# Reading a minibinder's interface with HPr

The target is HPr, a small bacterial phosphocarrier protein, here from a member of the Terrabacteria group. Its binding site combines hydrophobic side chains on helices with neighboring loops and an acidic edge.

Target sequence: MYTEKIVIKNKTGLHARPASELVELSSKFQSEIILMVEDDDEVNAKSIISVLSGGIMPDTEVLLQVEGTDEKEAGAALSEFLHNLPD

Starting minibinder, 79 residues: SNAEQKEVARLYDMQPKESAELLARLIKEAKNSKSPKVKGKYLEYKEGAPIVIATLKAKKKKELARLRKKAKLEALLNQ

The binder's first helix lies against target residues including His15, Ile48, Leu52 and Met57. Its second helix meets target Ile48, Ile49 and Leu52, and reaches Asp39 and Asp41 with lysines. Every structure and every effect on binding here is a computational prediction, not a measurement. Each variant makes a substitution in the working design, the best so far, and is compared with it.

## Around the target's Ile49 and Leu52

Binder Val52, on helix 2, rests against target Ile49 and Leu52. Will HPr be bound less tightly after V52L?

Prediction: Yes, less tightly. The new leucine touches target Leu52 and Ser53, while binder Leu23 picks up target Ile49. The longer side chain may fit this patch less neatly, and valine stays.

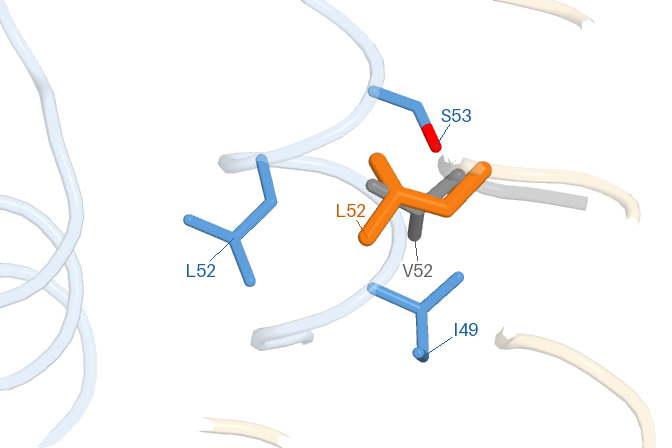
V52L, with the old side chain in gray, the new one in orange, and target Ile49, Leu52 and Ser53 in blue. In every panel, a dashed line is a polar contact in that particular model; the text counts only contacts that most of the models share.

Isoleucine keeps valine's branch near the backbone and adds a carbon. Facing the same Ile49 and Leu52 of HPr, would the binder bind better or worse after V52I?

Prediction: Worse, apparently. Isoleucine touches both target residues, so the contacts do not explain the loss, though space may be tight.

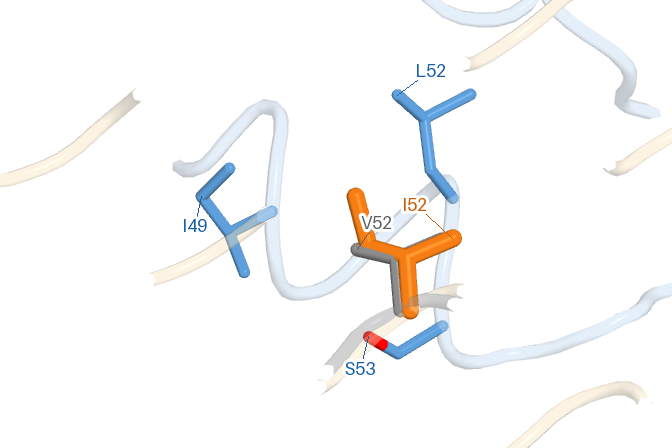
V52I beside target Ile49, Leu52 and Ser53.

Binder Ser19, on helix 1, also lies against target Leu52. Should we worry that S19V might wreck binding?

Prediction: Yes, binding is expected to worsen greatly. The variant cannot be placed reliably on HPr. Valine may be too bulky here, and its branched shape is not ideal in a helix.

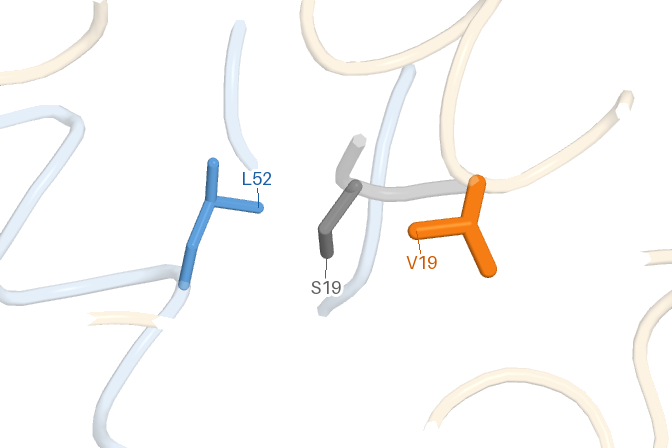
S19V laid onto the working design's pose, with target Leu52.

Threonine resembles valine in shape but swaps a methyl for a hydroxyl. Where binder Val52 meets target Ile49 and Leu52, will V52T loosen the hold?

Prediction: Yes, by a large margin, and no dependable bound arrangement emerges. Burying a hydroxyl among hydrophobic side chains is probably costly. Together with the larger replacements, this suggests that both size and nonpolar character matter here.

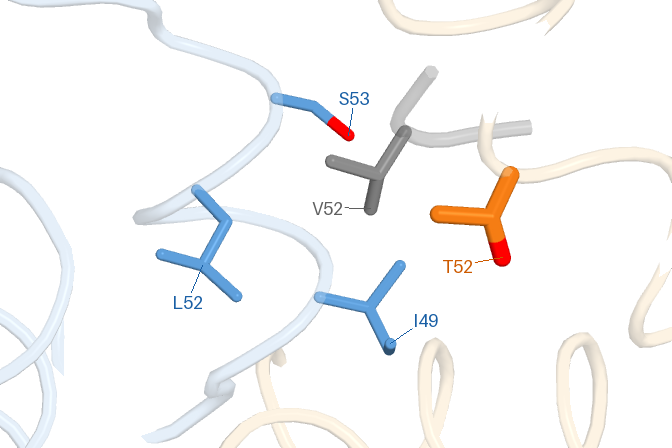
V52T overlaid on the working design's pose, with target Ile49, Leu52 and Ser53.

Binder Gly48, on helix 2, only grazes target Ile49. Would binding be better or worse after G48L?

Prediction: Much worse, with the binder's placement left uncertain. Having no side chain may be what lets glycine bring the helix close to HPr.

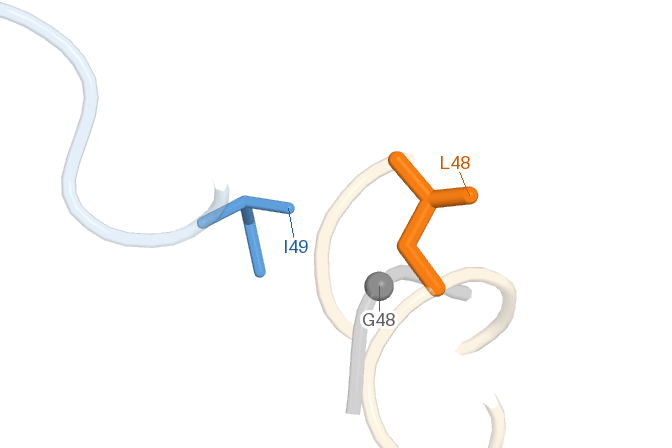
G48L next to target Ile49.

## The Met57 loop and the Ser47 edge

Binder Leu11, on helix 1, leans on target Met57. Is there reason to fear for binding with L11D?

Prediction: Yes, it should be far weaker, and the model finds no convincing complex. A short, charged aspartate is probably a poor partner for methionine's nonpolar side chain.

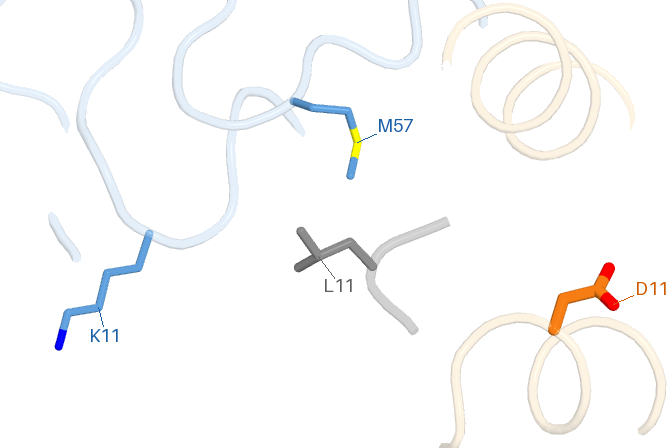
L11D laid onto the working design's pose, with target Lys11 and Met57.

Next along helix 1, binder Tyr12 also contacts target Met57. Will HPr be held less tightly after Y12F?

Prediction: No, about equally tightly. Phenylalanine keeps the contact, suggesting that the hydroxyl contributes little. With no clear gain, the substitution is not carried forward.

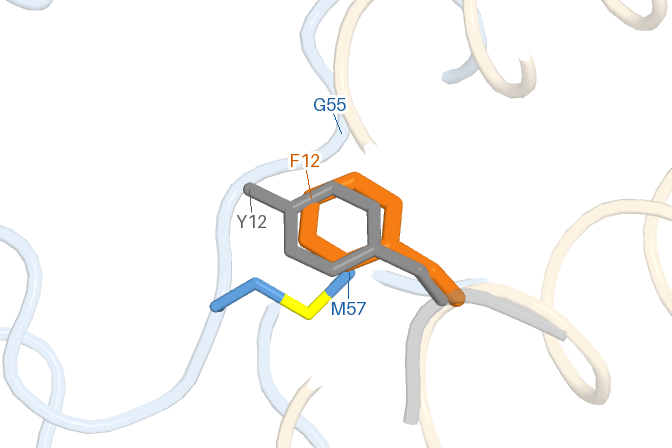
Y12F beside target Gly55 and Met57.

Binder Glu44, on helix 2, just brushes target Ser47 and Ile49. Would the binder hold HPr better or worse after E44T?

Prediction: Far worse, with no trustworthy placement on HPr. Such light contacts do not account for this. Threonine is less suited to helices than glutamate and might disturb the binder's own structure.

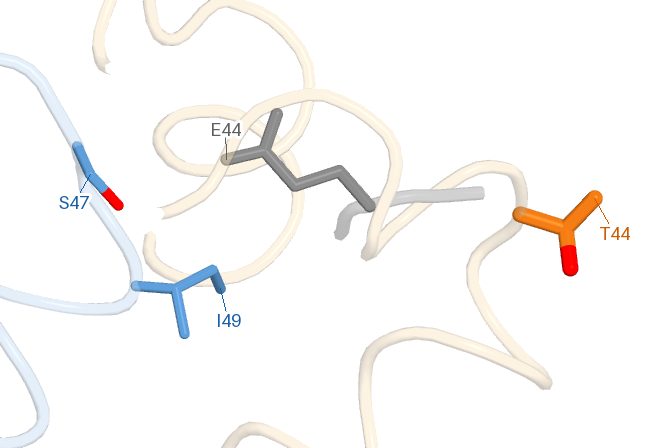
E44T overlaid on the working design's pose, with target Ser47 and Ile49.

## The middle of helix 1

Binder Leu22 nestles against target Ala16, Ile48 and Leu52. Should we worry about the larger side chain of L22F?

Prediction: No, it seems to leave binding alone. The ring keeps target Ala16 and Ile48 and trades Leu52 for Ser20, while binder Gln15 gains a hydrogen bond to the backbone of target Thr12. These changes may balance out, and leucine stays.

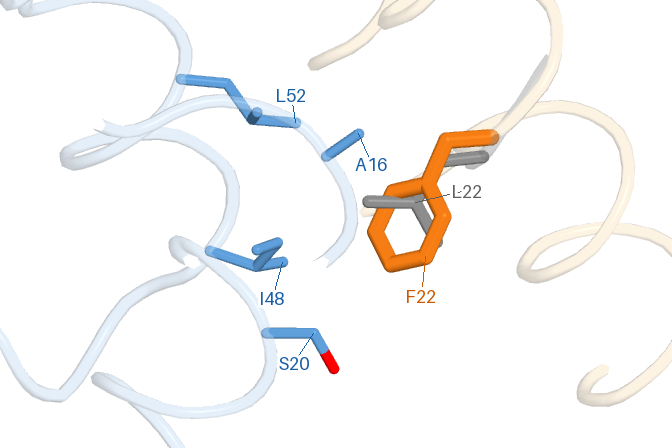
L22F among target Ala16, Ser20, Ile48 and Leu52.

Binder Glu18 forms a hydrogen bond with target His15. Will reversing its charge with E18R weaken binding?

Prediction: No, it should be about as tight. Arginine gives up the bond and lies against target Ala16. Either the bond is worth little or the new contact compensates.

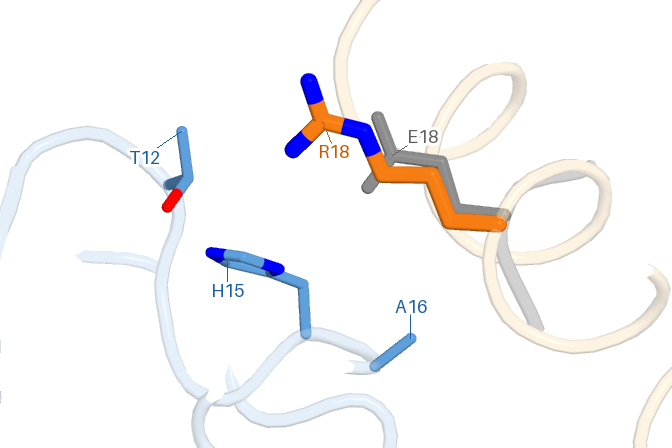
E18R near target Thr12, His15 and Ala16.

Binder Ala24 has no consistent contact with HPr. Would the binder do better or worse after A24K?

Prediction: Neither, it should be similar. Lysine finds no lasting partner on the target either, and probably points into solvent.

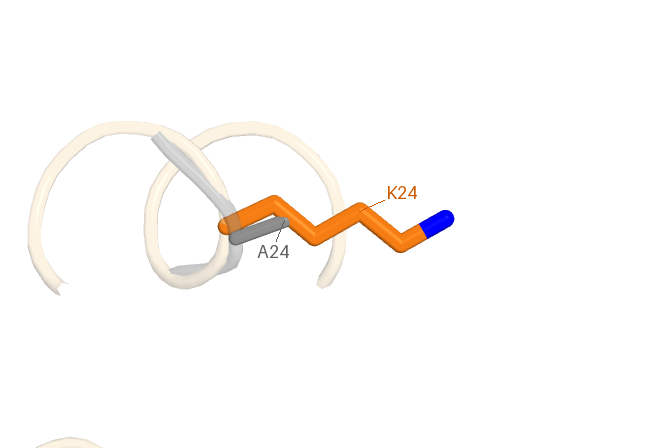
A24K, with no target residue close enough to be drawn.

The working design still has Glu18 bonded to target His15. Might shortening it with E18D spoil binding?

Prediction: No, binding looks much the same. Aspartate only skims target His15 and Ala16, and binder Leu11 loses its contact with target Met57. As with arginine, the hydrogen bond appears dispensable, but there is no gain to keep.

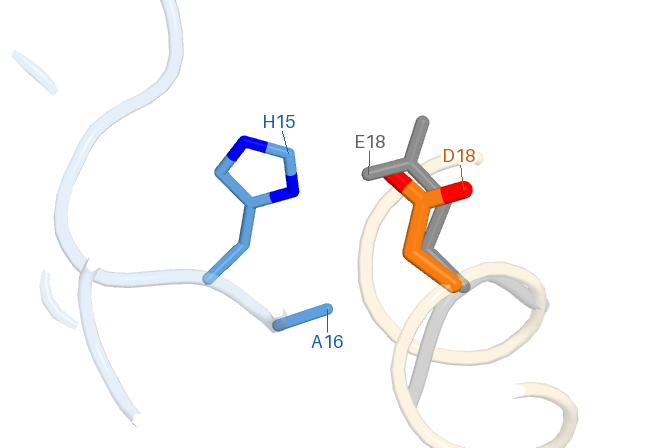
E18D near target His15 and Ala16.

## Helix 1 near the Met57 loop

In the working design, Leu11 still rests on target Met57. Will HPr be bound less tightly after L11R?

Prediction: Yes, far less tightly, and the modelled complex is unreliable. Both charges fare badly here, which suggests a need for a nonpolar side chain, whether for the interface or for the binder's own fold.

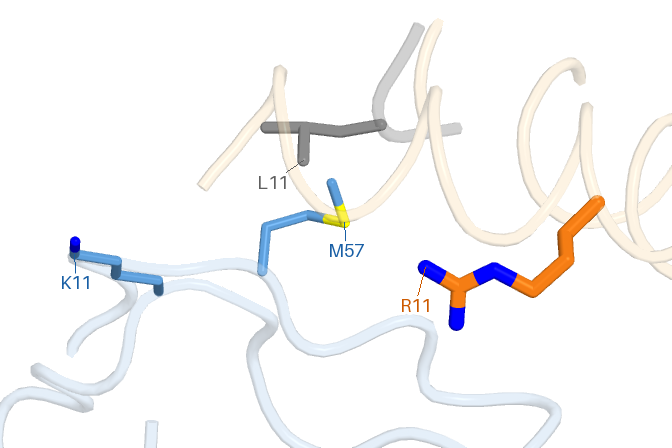
L11R laid onto the working design's pose, with target Lys11 and Met57.

Binder Tyr12 sets its side chain against target Met57. Would binding be better or worse with the larger ring system of Y12W?

Prediction: Better, and this variant becomes the working design. Tryptophan touches target Gly55 as well as Met57, and binder Lys59 gains hydrogen bonds to the backbone of target Ser53 and Gly54. Binder Leu11 loses its contact with Met57, and binder Lys62 its salt bridge to target Asp39. Broader coverage of the loop and the new bonds plausibly outweigh those losses.

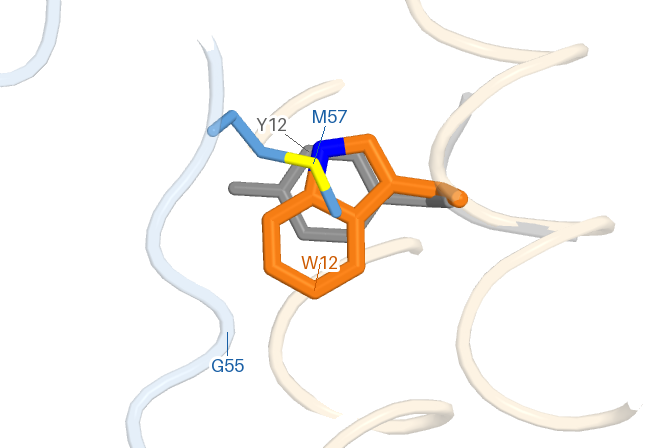
Y12W beside target Gly55 and Met57.

Binder Pro16 sits within helix 1 and makes no persistent contact with HPr. With Trp12 now in place, should we worry that P16R might wreck binding?

Prediction: No, it should enhance binding greatly, and Arg16 joins the working design. Arginine has no regular target contact either. Elsewhere, binder Lys62 regains its salt bridge to target Asp39, and binder Lys59 stops packing against target Gly54. The benefit is probably indirect: proline lacks the backbone NH that helical hydrogen bonds need, so replacing it may steady the helix carrying binder Trp12, Gln15 and Ser19.

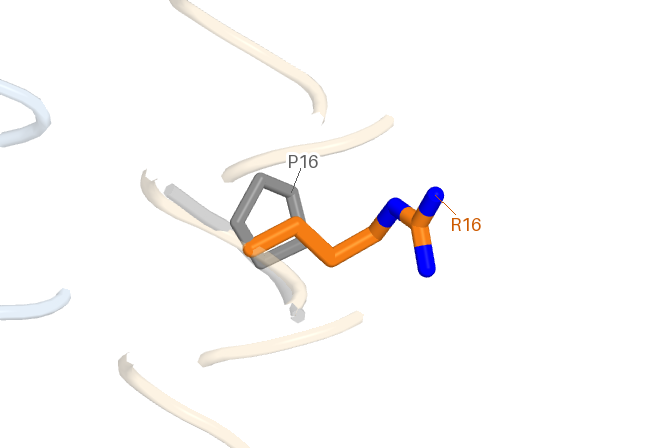
P16R, with no target residue near enough to be shown.

## The acidic edge

Binder Arg66, on helix 2, makes only glancing contact with target Asp39. Will removing its charge with R66L loosen the hold on HPr?

Prediction: No, the hold should be about the same. Leucine makes no sustained target contact, which suggests that the arginine adds little at the interface. The working design keeps Arg66.

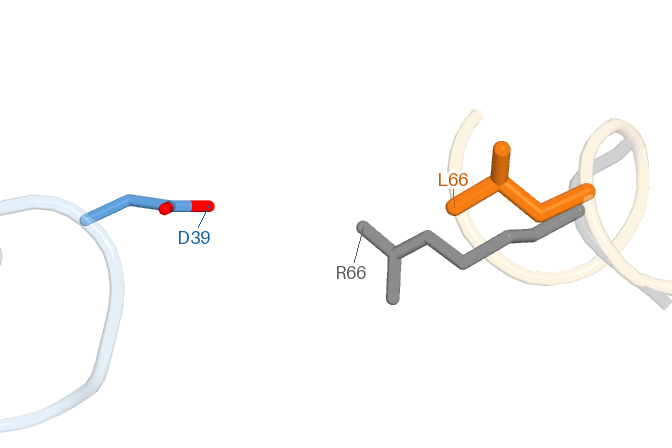
R66L near target Asp39.

## The whole interface

The best design carries Y12W and P16R. It is predicted to bind far better than the starting design, and its interface is modelled with confidence.

Final sequence: SNAEQKEVARLWDMQRKESAELLARLIKEAKNSKSPKVKGKYLEYKEGAPIVIATLKAKKKKELARLRKKAKLEALLNQ

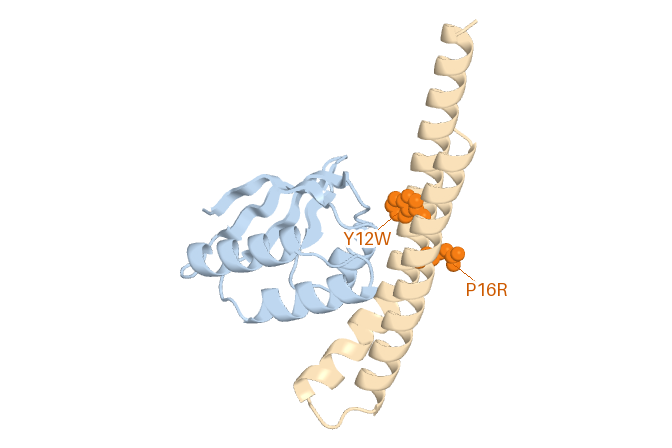
The final complex, with HPr in pale blue, the binder in pale orange, and the Y12W and P16R side chains as orange spheres.

The predictions favor a closely fitted, largely nonpolar surface over the target's Ile48, Ile49 and Leu52, supplied by binder Leu22, Leu23, Leu26, Tyr45 and Val52. Binder position 22 accepts phenylalanine, whereas position 52 prefers valine to the larger or more polar residues tried. Nearby, binder Ser19 and Gly48 appear best left small.

At the target's Met57 loop, the predictions favor a broad aromatic, tryptophan, at binder position 12. They also favor leucine over a charged residue at position 11, which touches target Pro58 in the final design. Polar contacts border these patches: binder Gln15 bonds to the backbone of target Ile56, binder Lys59 to target Asp41 and the backbone of Ser53 and Gly54, and binder Lys62 to target Asp39, though no variant tests these directly.

Binder positions 18, 24 and 66 tolerate the substitutions tried, but little contact does not always mean little effect. The predictions favor arginine over proline at position 16 and glutamate over threonine at position 44, probably because the interface depends on well-formed helices.